# Reshaping a Minibinder's Interface with a Bacterial RNase H Protein

A phenylalanine on a loop, its ring lying near a pair of helical leucines, distinguished an otherwise largely polar site on the target, a bacterial RNase H type-1 domain-containing protein. A 72-residue minibinder was mutated against this site, each trial starting from the best design so far, termed the template. All structures were computed, and changes in binding were predicted from the modelled interfaces, not measured.

Target sequence: MAPDLIIYTDGAARGNPGPAASGFVVFSANNRIYEESKYLEVATNNIAEHTAVLMALEWLQKNFANQRKIIFFNIDSLLVVRQLNGDFKVKSLKILEVVKKSKSLEKELGLDIRFNHIPREENADADTLVNRELDEQLQSLENE

Starting binder: QSEKELRDFYKELYDDAQEIAQERVETPEHLIIAKDFLKDYKEIMKQLPSNEAMQKAFSELIDKFEKEIEEQ

Computed backbone of the complex, before any changes:
Amino acid sequence: MAPDLIIYTDGAARGNPGPAASGFVVFSANNRIYEESKYLEVATNNIAEHTAVLMALEWLQKNFANQRKIIFFNIDSLLVVRQLNGDFKVKSLKILEVVKKSKSLEKELGLDIRFNHIPREENADADTLVNRELDEQLQSLENE
Amino acid sequence: QSEKELRDFYKELYDDAQEIAQERVETPEHLIIAKDFLKDYKEIMKQLPSNEAMQKAFSELIDKFEKEIEEQ
Repeated sequence: MAPDLIIYTDGAARGNPGPAASGFVVFSANNRIYEESKYLEVATNNIAEHTAVLMALEWLQKNFANQRKIIFFNIDSLLVVRQLNGDFKVKSLKILEVVKKSKSLEKELGLDIRFNHIPREENADADTLVNRELDEQLQSLENE
Repeated sequence: QSEKELRDFYKELYDDAQEIAQERVETPEHLIIAKDFLKDYKEIMKQLPSNEAMQKAFSELIDKFEKEIEEQ
């Protein structure tokens, strides 16, 4: 079944943990219709990736809540996908907080949301967006 | 198929944990964050189907990291 939207998410840190950013890109019928990124200060790769998913869910809440749509989240971290699907007990308070927010939003949205693992080379748009955010923030800090 | 996927997942967990453990800690905040996430990775490894070699390698990595932190 073809999705109504495909959302690519990514998070990255320069150091793990280190300066980090999150981002997502939204496609409808092969057209990029939205993108957003956010600098996180210090985080791990895992938190940055989860934060990207939460950001996209918040965007869906504002724009698509209570619609009967199929949404694919394409994520290049298998760990993140399995944590979102509830395959593991999460004990870190930081991860648990973000995952709980994401699952609460997912439940409230009434959308058919599916989290898919994809190869990293298929996530270039989100990767570029996140690295651009990091480059801009780190350059800004250096000039200050 | 399923075995390959599990092996790839174990490798992903180990590589990420290794990066966290080997990252040069620049601030006390980074250290706290790293310890917190390695604790979760350790717990995740316990919940996976048994792979003795990978679990041993992972446990040794975490133990080494924790000992190095205590010696700071």

Initially, the binder's first helix placed Phe9 against target Leu78, Leu79, Arg82 and Phe88, then ran toward target Asn16. Its second helix returned past target Pro17 and followed the target segment from Phe88 to Ile95.

## 1. Glu12Val, Glu43Asp and Gln47Tyr

Owing to these mutations, the complex was predicted to weaken greatly, and the template was kept. In the first helix, Glu12 had hydrogen-bonded to target Ser77 and the Leu78 backbone. In the second, Glu43 had rested on target Lys91, while Gln47 had touched target Phe88 and bonded to the Lys89 backbone. The variant could not be placed reliably. Valine's inability to form side-chain hydrogen bonds offered one possible cause.

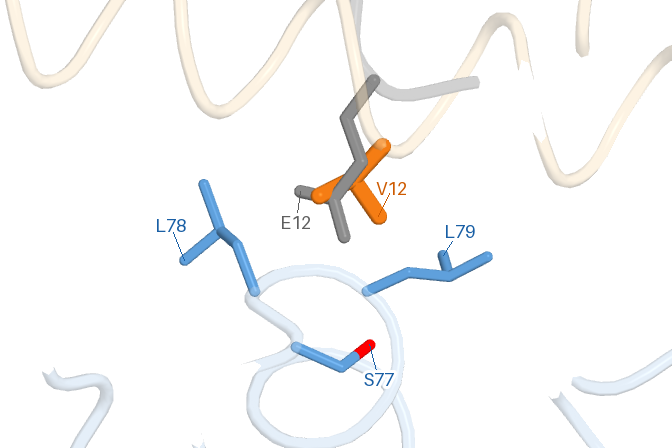
Glu12Val, with the old side chain in gray, the new in orange, and target Ser77, Leu78 and Leu79 in blue. In every panel, a dashed line is a polar contact in that particular model; the description keeps to bonds found in a majority of the models.

## 2. Ile20Tyr, Asp40Ser and Gln47Phe

As far as predicted binding went, this combination was severely detrimental and was discarded. Ile20, in the first helix, had lain against target Asn16, and Asp40, in the second, had hydrogen-bonded to the target backbone at Lys91 and Ser92. No dependable arrangement emerged. Serine may have been too short to reach that loop, and phenylalanine could not reproduce Gln47's polar contact.

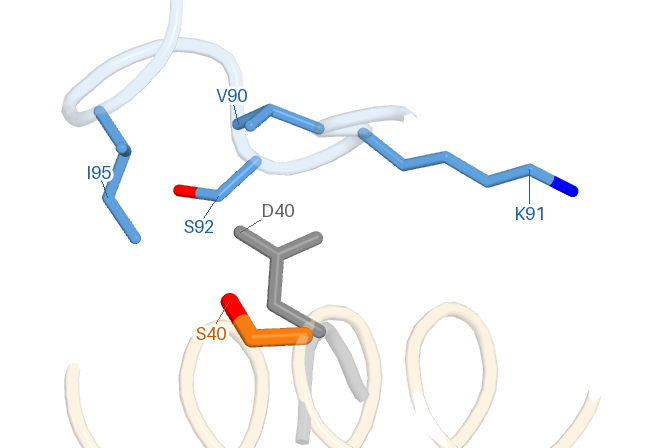
Asp40Ser, superimposed on the template's pose, near target Val90, Lys91, Ser92 and Ile95.

## 3. Glu19Gln

The Glu19Gln variant was expected to bind far more avidly than the template, and replaced it. This first-helix glutamate had merely touched target Asn16, whereas glutamine also hydrogen-bonded to target Asn16 and Asn45. An amide can donate as well as accept hydrogen bonds, which probably suited these asparagines better than a charged carboxylate did.

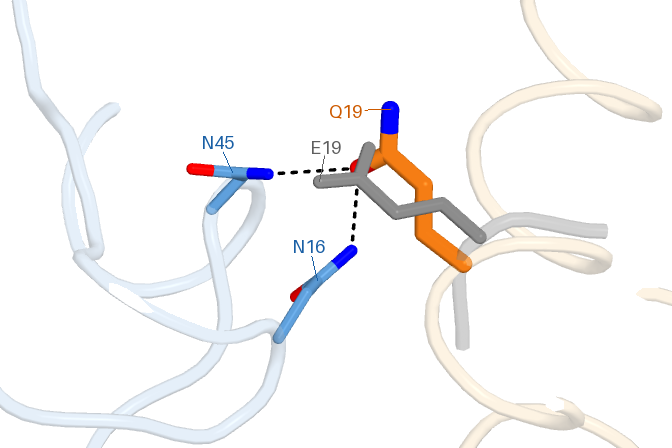
Glu19Gln beside target Asn16 and Asn45.

## 4. Glu23Thr

Owing to Glu23Thr, the modelled complex strengthened, and the mutation was carried forward. In the loop after the first helix, threonine preserved glutamate's contacts with target Gly15 and Asn16, including a hydrogen bond to the latter's backbone. Nearby, binder Asp16 gained a bond to target Asn45, while Gln19 lost its bond to target Asn16. This exchange did not clearly explain the gain.

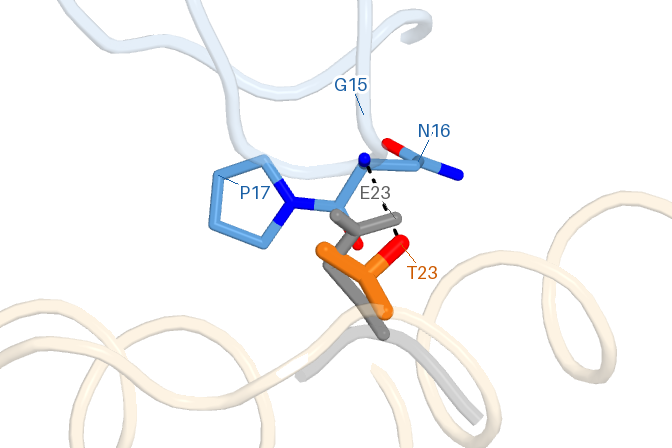
Glu23Thr with target Gly15, Asn16 and Pro17.

## 5. Phe37Leu and Tyr41Phe

For computed binding, this second-helix pair was highly detrimental, so the template stood. Phe37 had contacted target Thr44, Asn46, Ile47 and Ile95, and Tyr41 had leaned on target Leu79. Although both mutations were conservative, the variant's position on the target became uncertain. Removing the tyrosine hydroxyl or placing a branched hydrocarbon beside polar residues might have been responsible.

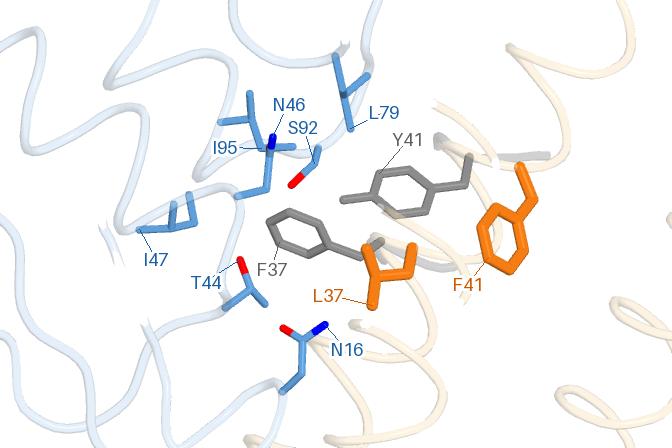
Phe37Leu and Tyr41Phe, overlaid on the template's pose, near target Thr44, Asn46, Leu79 and Ile95.

## 6. Asp8Glu, Ile33Leu and Phe37Asn

This variant was predicted to bind more avidly and became the template. Position 8, in the first helix, made no lasting contact before or after. In the second helix, Leu33 stayed on target Pro17 but exchanged target Lys94 for Val42, and Asn37 retained only target Thr44 among the ring's former partners. Binder Asp36 gained a hydrogen bond to the target Leu93 backbone. A small amide plausibly suited these polar surroundings, though no mutation could be credited individually.

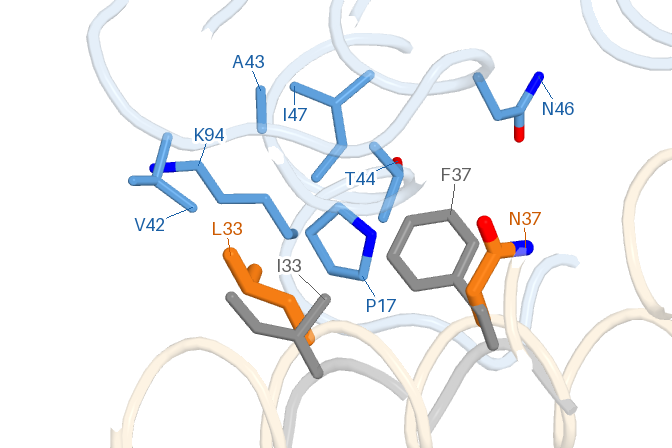
Ile33Leu and Phe37Asn among target Pro17, Val42, Thr44 and Lys94.

## 7. His30Ile

With His30Ile, the complex was predicted to hold much as before, and the template was unchanged. Either side chain rested on target Pro17 from the start of the second helix, suggesting that this contact did not require histidine's polar ring. Neighbouring gains and losses apparently balanced.

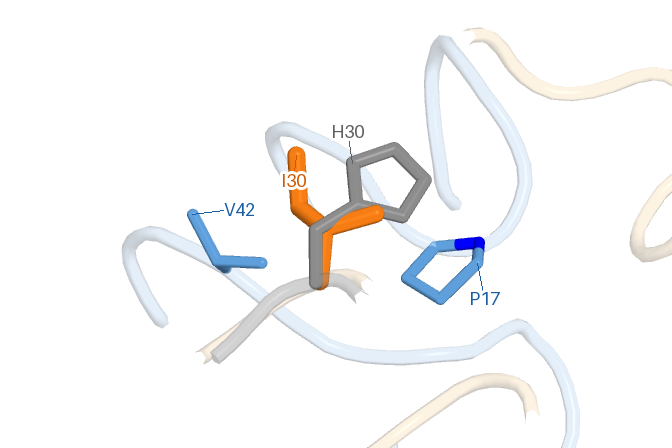
His30Ile near target Pro17 and Val42.

## 8. His30Ile and Tyr41Ile

In terms of predicted binding, this pair was strongly detrimental and was rejected. The binder adopted a different pose, in which Ile30 had left target Pro17 and only grazed target Leu78 and Arg82. Ile41 lost tyrosine's contact with target Leu79 and found no stable substitute. Since His30Ile alone had been neutral, the likelier cause was Tyr41Ile, which sacrificed both reach and a hydroxyl.

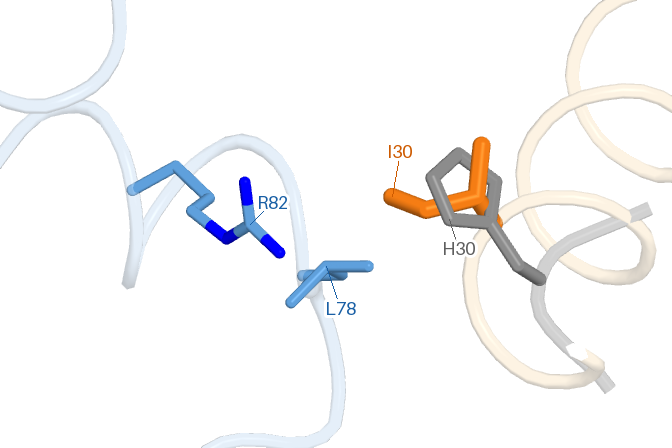
His30Ile, with the previous binder superimposed on the new pose, near target Leu78 and Arg82.

## 9. Leu33Ile, Asp36Ile and Glu43Tyr

This second-helix variant was expected to bind less avidly than the template and was set aside. Ile33 still touched target Pro17 and Val42, and Tyr43 reached target Lys89 as well as Lys91. Ile36, however, traded aspartate's hydrogen bonds to target Ser92 and the Leu93 backbone for contact with target Ile95. The added packing seemingly failed to compensate for the polar interactions lost.

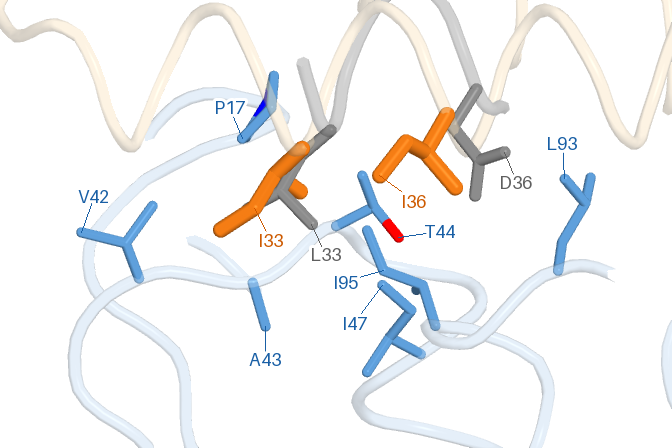
Leu33Ile and Asp36Ile with target Pro17, Val42, Leu93 and Ile95.

## 10. Phe9Tyr

Owing to Phe9Tyr, the modelled complex weakened, and the template kept its phenylalanine. Tyrosine remained against target Leu78, Leu79 and Phe88 but no longer met Arg82, and binder Asp36 lost its bond to the target Leu93 backbone. The added hydroxyl may have made the side chain too long or too polar for this hydrophobic patch.

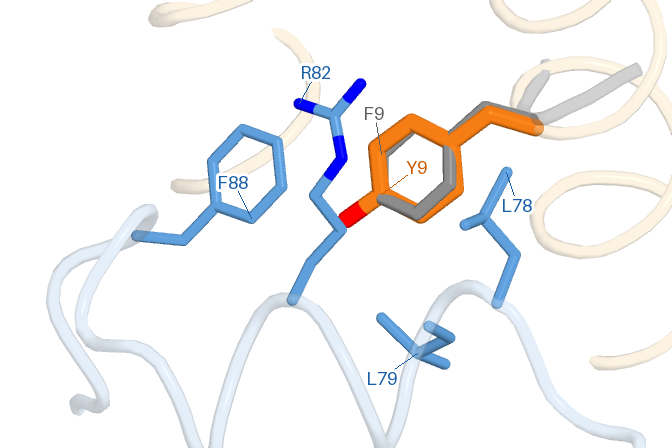
Phe9Tyr among target Leu78, Leu79, Arg82 and Phe88.

## 11. Glu12Asp, Asp16Ile and Ala34Leu

As far as computed binding went, these mutations were very harmful, and none was kept. Glu12 had hydrogen-bonded to target Ser77 and the backbone of Leu78 and Leu79, but the shorter Asp12 scarcely reached Leu78. Further along the first helix, Ile16 forfeited aspartate's bonds to target Asn16 and Asn45. In the second, Leu34 touched target Pro17 as alanine had. The first helix's lost polar anchors probably accounted for the decline.

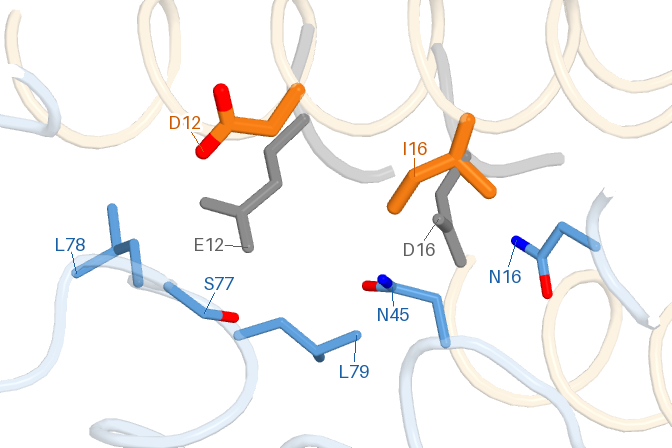
Glu12Asp and Asp16Ile near target Asn16, Asn45, Ser77, Leu78 and Leu79.

## 12. Phe9Ser, Leu33Tyr and Asp36Arg

This variant was predicted to bind far less avidly than the template, which was retained. No trustworthy pose was obtained, so only the former contacts offered clues. Serine could hardly cover the target's hydrophobic patch, tyrosine might have crowded target Pro17 and Val42, and arginine reversed the charge beside the lysine-rich target segment around Ser92.

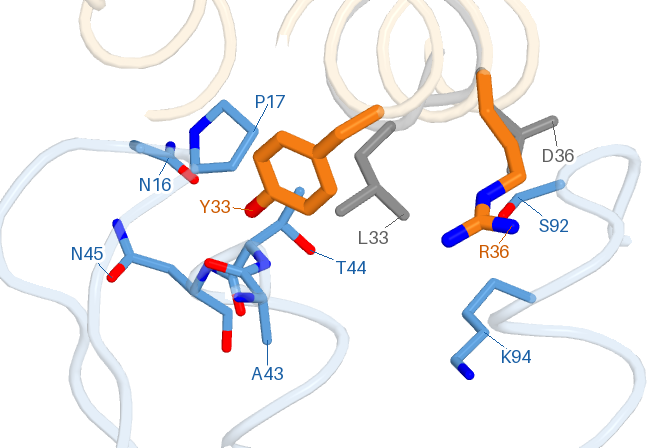
Leu33Tyr and Asp36Arg, overlaid on the template's pose, near target Pro17, Thr44, Ser92 and Lys94.

## 13. Phe9Leu and Asp40Glu

Owing to this pair, the complex was predicted to strengthen, and both mutations entered the template. Leu9 held target Leu78, Leu79 and Phe88 without Arg82, implying that the arginine contact was dispensable. Glu40 preserved the hydrogen bonds to the target backbone at Lys91 and Ser92, and now lay against target Val90 and Ile95. Its extra methylene may have improved packing, although the mutations were not tested separately. Binder Glu8 and Tyr41 also gained contacts with target Leu78 and Asn46, respectively.

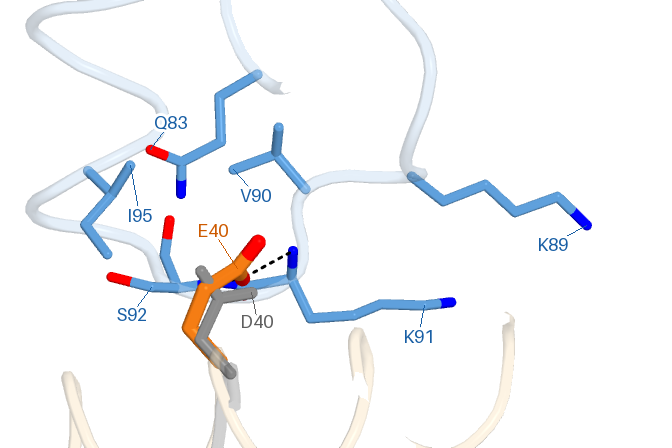
Asp40Glu alongside target Val90, Lys91, Ser92 and Ile95.

## 14. Leu13Trp

For predicted binding, Leu13Trp was severely detrimental and was not adopted. Leucine had met target Leu79 from the first helix, whereas tryptophan made no persistent contact, and binder Asp16 lost its hydrogen bonds to target Asn16. Despite new interactions elsewhere, the bulky indole probably disturbed the seating of the helix.

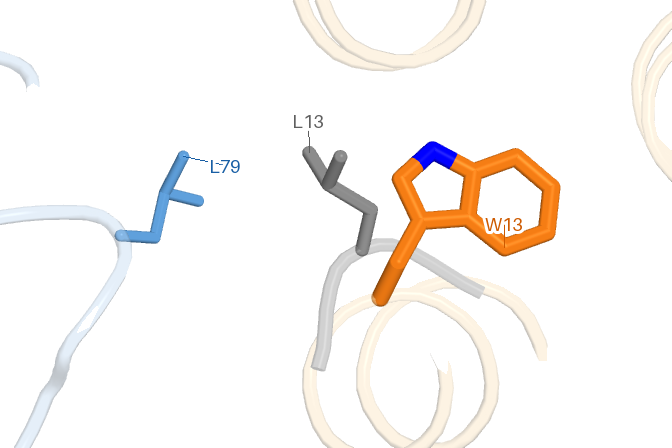
Leu13Trp with target Leu79.

## 15. His30Ile, Asn51Thr and Asp63Glu

This variant was expected to bind about as well as the template and did not replace it. Ile30 maintained histidine's contact with target Pro17. Binder positions 51, in a loop, and 63, in the third helix, had no sustained contact before or after, consistent with the neutral result.

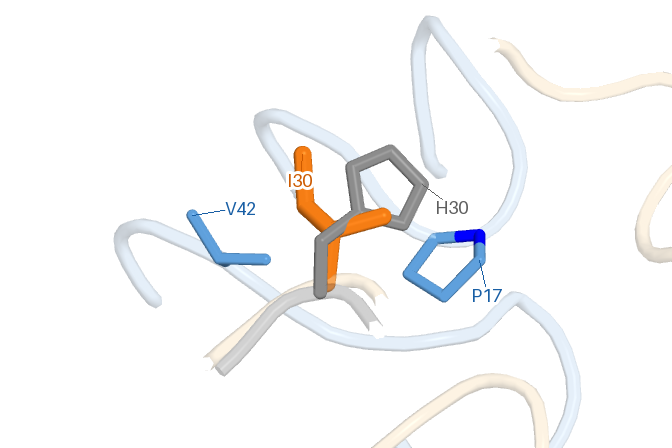
His30Ile beside target Pro17 and Val42.

## 16. His30Ile

With His30Ile alone, the modelled complex stayed about as stable, and the template was kept. Contact with target Pro17 again persisted. Binder Gln19 gained a hydrogen bond to target Asn16 while binder Asp16 lost its backbone bond to that residue, possibly an even exchange.

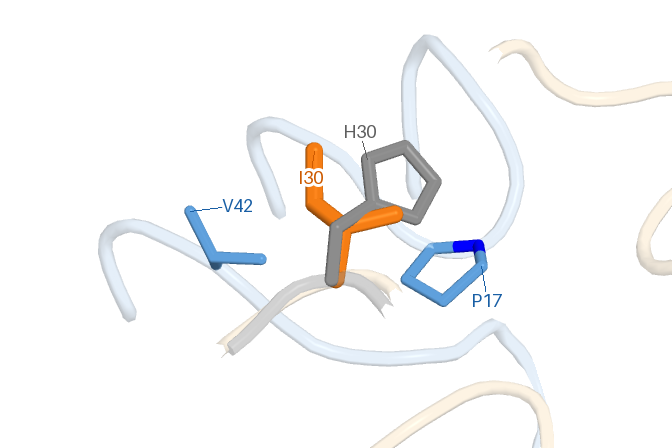
His30Ile with target Pro17 and Val42.

## The final design and the target's preferences

The best design came from trial 13 and carried Asp8Glu, Phe9Leu, Glu19Gln, Glu23Thr, Ile33Leu, Phe37Asn and Asp40Glu. Its interface was modelled with confidence, and its predicted binding far exceeded that of the starting design.

Final binder: QSEKELRELYKELYDDAQQIAQTRVETPEHLILAKDNLKEYKEIMKQLPSNEAMQKAFSELIDKFEKEIEEQ

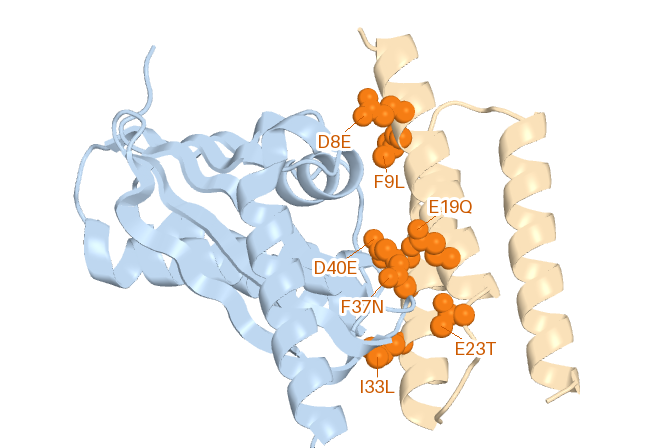
The final complex, with the target in pale blue, the binder in pale orange and the mutated side chains as orange spheres.

The predictions favored a compact hydrophobic contact flanked by hydrogen bonds. Binder Leu9, Leu13, Tyr41, Ile44 and Leu48 covered the target's Leu78, Leu79 and Phe88 patch. Tyrosine at position 9 and tryptophan at 13 were disfavored, as were both variants that replaced Tyr41.

Along the target's Asn16 loop and around its Thr44 and Asn45, the predictions favored uncharged polar binder residues beside the retained Asp16: Gln19 most clearly, then Thr23 and, within a combination, Asn37. Binder Leu33 covered target Pro17 and Val42, while position 30 accepted histidine or isoleucine.

Finally, the predictions favored carboxylates able to reach the target backbone, with binder Glu12 at target Leu78 and Leu79, and binder Asp36 and Glu40 along target Lys91 to Lys94. Although the evidence came from combined mutations, it argued against shortening these acidic side chains, making them hydrophobic or reversing their charge.